The binder covered a surface made mostly of loops on its target, a putative gamma-glutamylcyclotransferase from Eubacteriales. This surface mixed exposed backbone and polar side chains with leucine, proline and aromatic residues. All structures and binding effects described here were computed rather than measured, and they may be mistaken.

Target sequence: MIKIFVYGTLMRGGCYHKQFLAGHKFLGKGVISDYALYDLGSYPGIVPEEGEQVKGEVYGIDWRTMHKIDDLEDKGSLYSRKRVKVMLEDGKFTRAYIYVWNGPVSPENKVDFDRQPWREKDS

Starting minibinder, 69 residues: MEEEIRRFLKRAKEGTVAEVTLDGYMAHVFRFDGVLTLLKVKPIDRPDDREASERVRREVRRIIAEVNQ

Predicted complex (target, then binder):
Amino acid sequence: MIKIFVYGTLMRGGCYHKQFLAGHKFLGKGVISDYALYDLGSYPGIVPEEGEQVKGEVYGIDWRTMHKIDDLEDKGSLYSRKRVKVMLEDGKFTRAYIYVWNGPVSPENKVDFDRQPWREKDS
Amino acid sequence: MEEEIRRFLKRAKEGTVAEVTLDGYMAHVFRFDGVLTLLKVKPIDRPDDREASERVRREVRRIIAEVNQ
């Protein structure tokens, strides 16, 4: 079982959740440290930033689903896949893959922790 | 359609990705330091066709070049 931490369009209620994560085991809500969340418009991105935190969700998936998500995130170009420690709401730690934005960010687009999780705009 | 895409991209927010549709494809266009860059082109509810996707990439890049002037 592969664990993934998601913080954007793949979260419950997000536009890609049903397509990629429906039927996979929800392992809990969690927080990662030393990454900051940025609103990129139609989807968010995270970048390394000491002292910052990101709220998200952890799912258990298989490699087939990971490959599909790699394609969604354009791994190696738009995002890099990394493995990080996640603190779950029950106080337990786990390790999960995340997708880290490879592009630059504008400081005015940072989403502070208390305004997280990231929300898609209503259609 | 091309004019609507050009107007939309001129108003793209700094540091964000704008999604534009053309010929059944979705193009992701990133704005940073006032410069637009094409990130990727993916099919929407259609089979991917190499010639069609390359045509869309060329057209979007041409529009981007006009906006970046």

The binder presented three strands. The first ran along target Leu40 to Tyr43, the second met target Tyr43, Trp101, Pro104 and Val105, and the third reached target Leu72, Asp74 and Leu78. Each variant was made from the running best, initially the starting design.

Introducing Phe32→Glu into the binder's second strand lowered its predicted affinity. The ring had rested against target Pro104 and Val105, and with glutamate the binder could not be placed reliably. A carboxylate probably made a poor partner for this nonpolar patch.

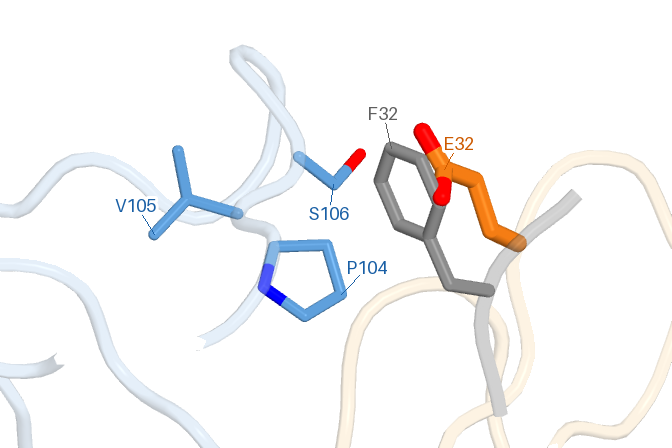
Phe32→Glu beside target Pro104, Val105 and Ser106, with the old side chain gray, the new one orange and target residues blue. Only one of the repeated predictions is pictured each time, with dashes for its possible hydrogen bonds; the text follows the consensus of the predictions, so the two can differ.

Next came Glu14→Met, Gly15→Ala and Thr16→Val, where a loop entered the first strand. Predicted affinity worsened, and the binding geometry became uncertain. Binder Glu14 had made a backbone hydrogen bond to target Asn109, Gly15 had grazed the surface, and Thr16 had lain against target Leu40 and Gly41. Crowding at the glycine was one possible cause.

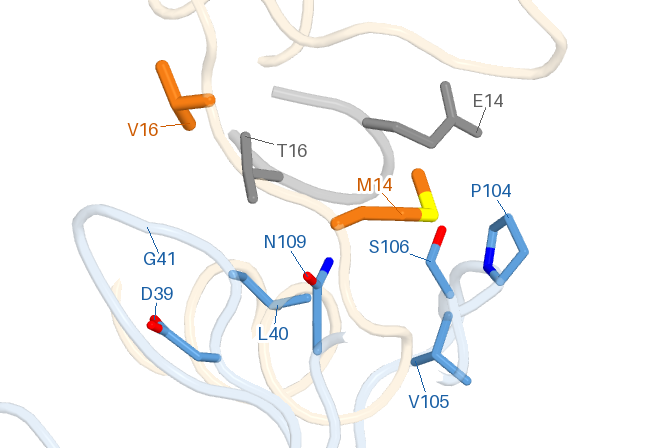
Thr16→Val and Glu14→Met, overlaid on the earlier pose, near target Leu40, Gly41 and Asn109.

With Glu14→Gln, Val17→Phe, Phe30→Leu and Leu39→Ile, the binder was predicted to bind more weakly than the running best. Binder Val17 had hydrogen-bonded backbone to backbone with target Leu40 and touched target Tyr43. Binder Phe30 had covered target Trp101 and Pro104, and binder Leu39 had met target Leu78. All three stayed hydrophobic, yet no dependable pose emerged, suggesting that shape also mattered.

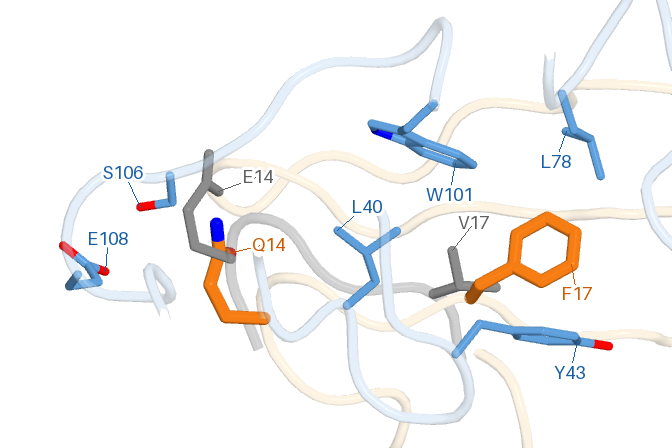
Val17→Phe and Glu14→Gln, with target Leu40, Tyr43, Trp101 and Ser106.

When Glu19→Leu was applied to the first strand, modelled binding strengthened, and the change was kept. Both side chains lay against target Ser42, but binder Val17 now gained a backbone hydrogen bond to that serine. Leucine, being cheaper to strip of water than glutamate, may have let the strand settle closer.

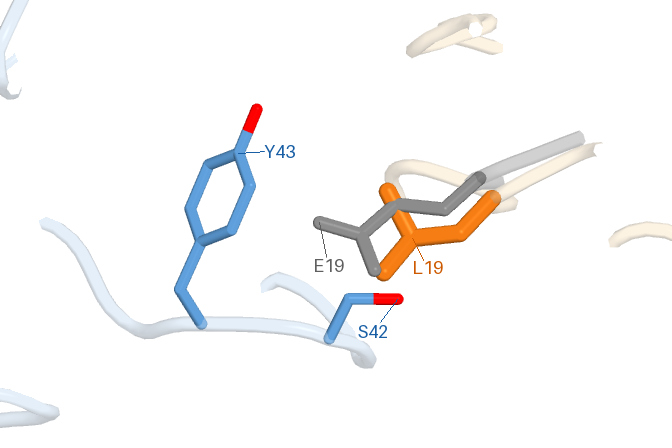
Glu19→Leu beside target Ser42 and Tyr43.

After Leu39→Tyr in the third strand, predicted affinity was lower. The leucine had nestled against target Leu78, whereas the tyrosine variant found no clear placement. Its larger, rigid ring perhaps did not fit.

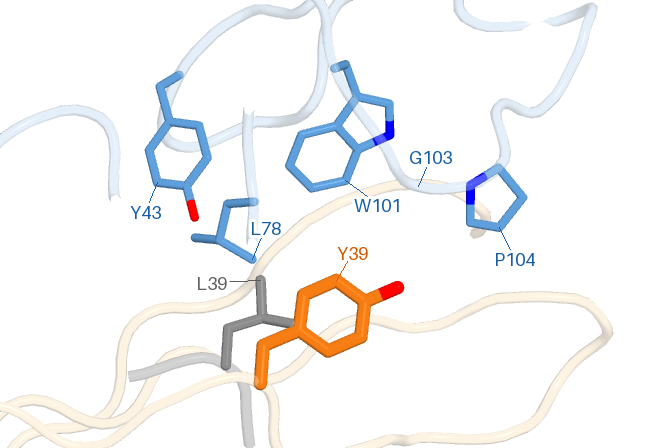
Leu39→Tyr among target Tyr43, Leu78, Trp101 and Pro104.

Introducing Leu39→Val also lowered predicted affinity and left the pose in doubt. The shorter, beta-branched valine may have fallen short of target Leu78. With both a larger and a smaller residue losing, the position appeared to select for leucine's size and shape.

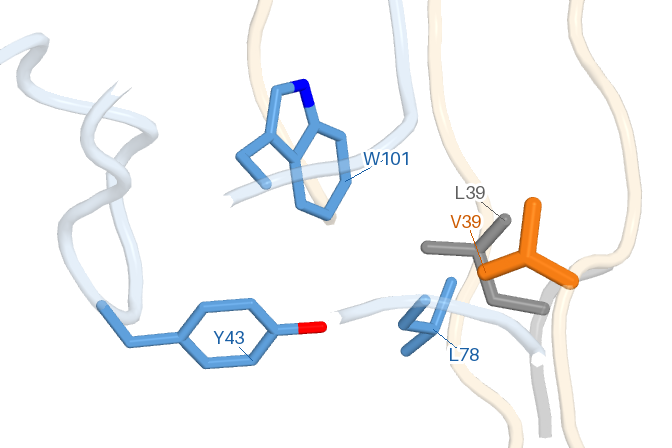
Leu39→Val with target Tyr43, Leu78 and Trp101.

The next variant combined Glu14→Tyr, Ala18→Ile, Phe32→His and Leu39→Gln. Computed affinity worsened greatly, with no convincing complex. Binder Ala18 had only brushed target Ser42, while Phe32 and Leu39 had supplied nonpolar contacts. Making both of those more polar plausibly hurt, although the four effects could not be separated.

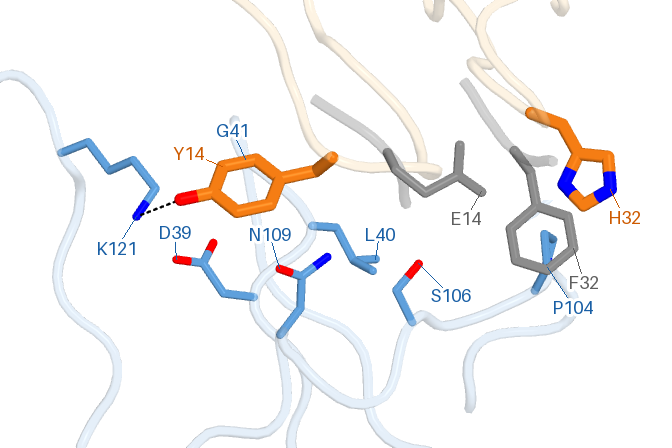
Glu14→Tyr and Phe32→His, with target Leu40, Pro104, Ser106 and Asn109.

Carrying Val17→His, Leu19→Phe and Leu39→Glu, the binder was expected to bind far more weakly than the running best, and its position was unresolved. Rings replaced the aliphatic groups against target Tyr43 and Ser42, and a charge replaced the leucine against target Leu78. Crowding, charge burial or both could have been responsible.

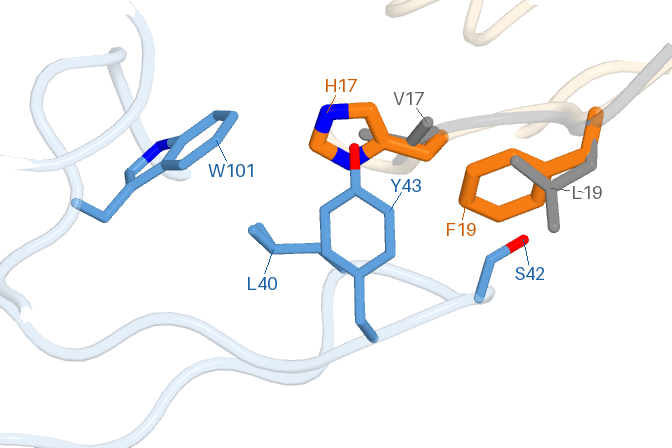
Leu19→Phe and Val17→His, overlaid on the earlier pose, near target Leu40, Ser42, Tyr43 and Trp101.

When Lys40→Val was applied to the third strand, predicted binding strengthened, giving a new running best. Valine gave up the lysine's hydrogen bond to the backbone of target Leu72 but still touched target Leu78. Meanwhile, binder Lys42 gained a hydrogen bond to the backbone of target Asp71, and binder Val17 reached target Trp101. Valine's suitability for strands and nonpolar neighbours, together with these gains, apparently outweighed the lost bond.

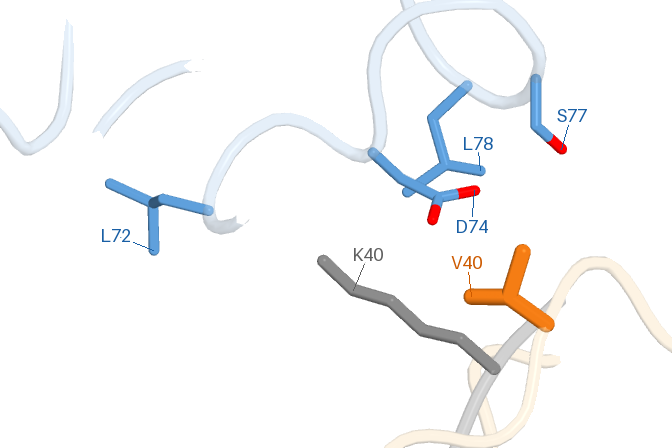
Lys40→Val near target Leu72, Asp74, Ser77 and Leu78.

After Lys13→Ile, Glu14→Leu and Phe30→Leu, computed affinity was lower. Binder position 13 lost its glancing contact with target Asn109, while position 14 kept its hydrogen bond, which used the backbone. Binder Leu30 retained target Pro104 but lost Trp101, and binder Phe32 slipped off target Val105. Thinner coverage of this nonpolar patch was a likely contributor.

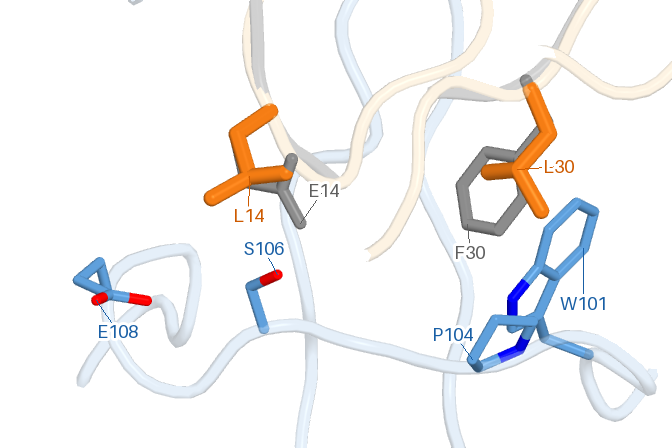
Glu14→Leu and Phe30→Leu, with target Trp101, Pro104, Ser106 and Glu108.

Introducing Arg57→Lys into the binder's second helix left its predicted affinity about the same. The positive charge was preserved, and neither residue steadily touched the target. The running best stood.

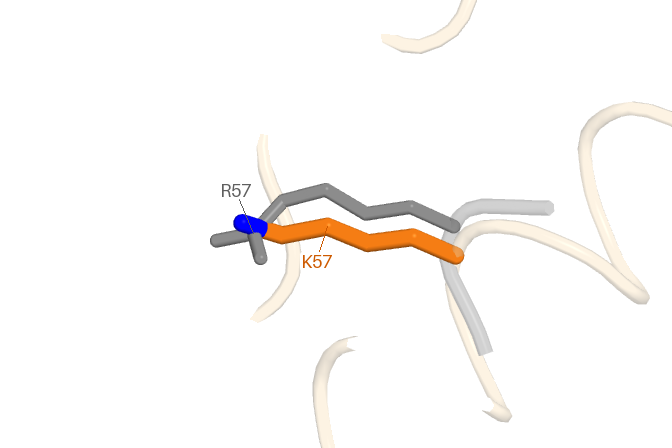
Arg57→Lys, with no target residue close enough to draw.

Phe32→Gln followed. Predicted affinity worsened sharply, and no trustworthy pose remained. Since neutral glutamine lost as glutamate had, charge alone could not explain both results. The shared problem was more likely removal of the ring from target Pro104 and Val105.

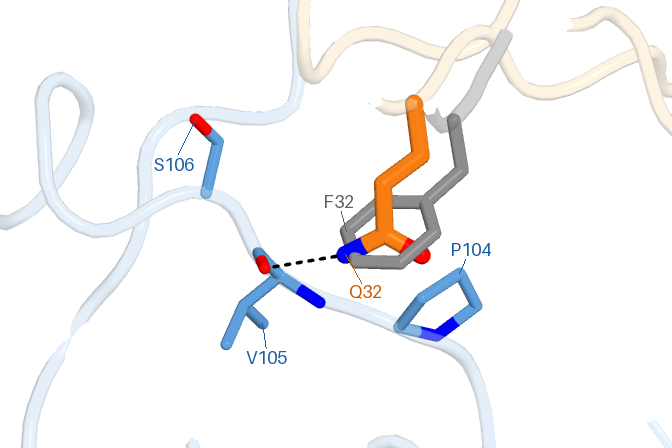
Phe32→Gln beside target Pro104, Val105 and Ser106.

With Ala12→Leu in a loop and Arg50→Pro and Arg57→Lys in the second helix, the binder was predicted to bind more strongly than the running best. All three were carried forward. None made lasting contact with the target, and binder Val17 lost touch with target Trp101, so the contacts did not explain the gain.

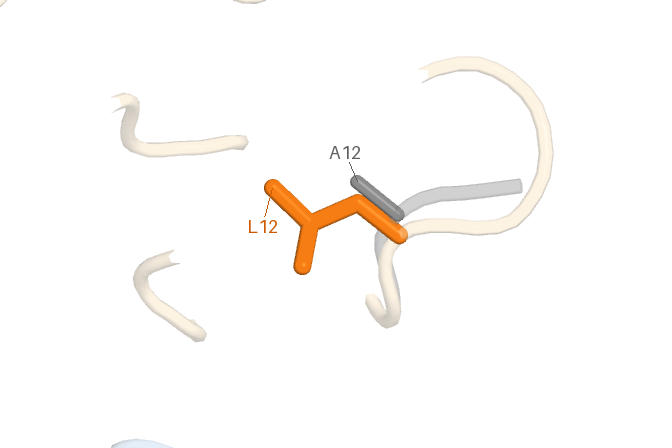
Ala12→Leu, with no target residue within drawing distance.

When Arg61→Glu was applied to the second helix, modelled binding weakened. Neither residue engaged the target, leaving no explanation in the contacts. The charge reversal might have disturbed the binder's own electrostatics.

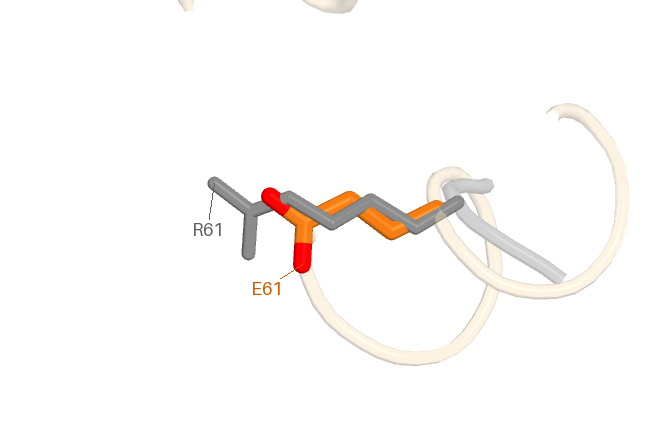
Arg61→Glu, with no target residue near enough to show.

After Gly15→Leu, Thr16→Ile, Val40→His and Lys42→Leu, expected affinity was far lower, and the binder had no well-defined placement. Binder Lys42 had bonded to the backbone of target Asp71 and formed a salt bridge with target Asp74, neither of which a leucine side chain could do. Added bulk near target Leu40 and a polar ring beside target Leu78 were also possible causes.

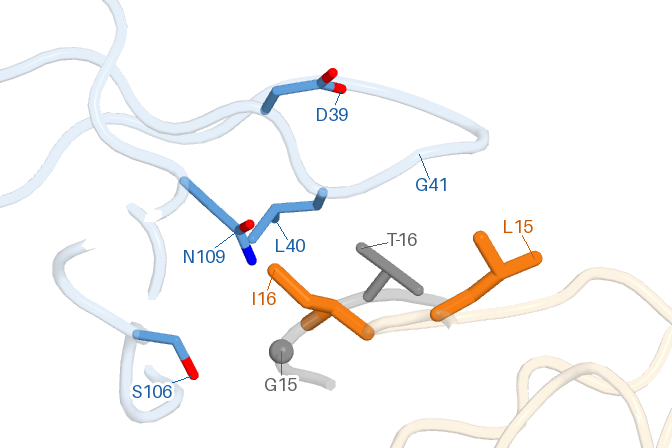
Thr16→Ile and Gly15→Leu, overlaid on the earlier pose, near target Asp39, Leu40, Gly41 and Asn109.

Introducing Thr21→Glu kept predicted affinity roughly level, and the change was not retained. Although this position belonged to the first strand, neither side chain held a target contact, which probably explained the tolerance.

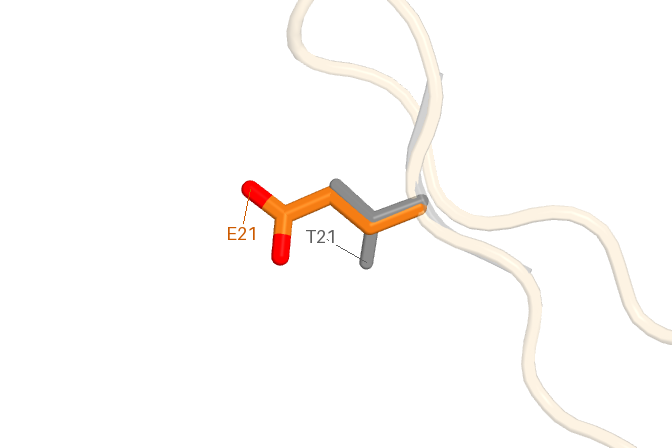
Thr21→Glu, with no target residue close enough to appear.

Then came Met1→Gly at the amino terminus, Phe8→Lys and Lys10→Arg in the first helix, and Val20→Leu in the first strand. Predicted affinity improved, and all four were kept. None touched the target consistently before or after, so an effect on the binder's own fold was possible but unproven.

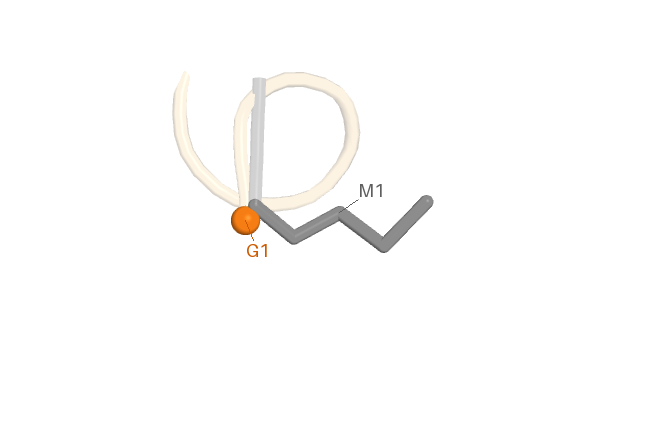
Met1→Gly, with no target residue in drawing range.

This last variant was the best overall, with far better predicted binding than the start. It carried Met1→Gly, Phe8→Lys, Lys10→Arg, Ala12→Leu, Glu19→Leu, Val20→Leu, Lys40→Val, Arg50→Pro and Arg57→Lys.

Final sequence: GEEEIRRKLRRLKEGTVALLTLDGYMAHVFRFDGVLTLLVVKPIDRPDDPEASERVKREVRRIIAEVNQ

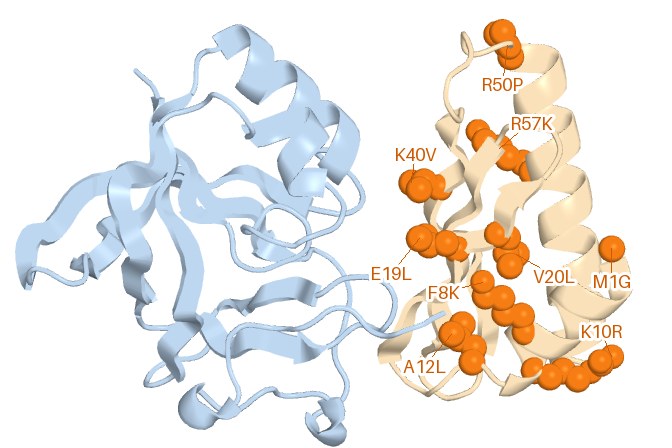
The whole final complex, with the target pale blue, the binder pale orange and side chains that differ from the start as orange spheres.

Against this target, the predictions favored a closely fitted nonpolar face bordered by polar bonds. On the binder's first strand, that meant compact Gly15, Thr16 and Val17 along target Leu40 to Tyr43, backbone hydrogen bonds from Val17, and leucine rather than glutamate at position 19. On the second, it meant aromatic Phe30 and Phe32 over target Trp101, Pro104 and Val105, while binder His28, never varied, hydrogen-bonded to target Tyr43. On the third, it meant aliphatic Leu39 and Val40 against target Leu78. At the borders, binder Lys42 engaged target Asp71 and Asp74, and binder Lys13 and the Glu14 backbone bonded to target Asn109.

The clearest things to avoid, judging from predictions for single changes, were polar replacements for binder Phe32, larger or smaller replacements for Leu39, and glutamate at position 61. Bulk at binder positions 15 to 17, and loss of Phe30 or Lys42, also looked unfavorable, but were seen only alongside other changes.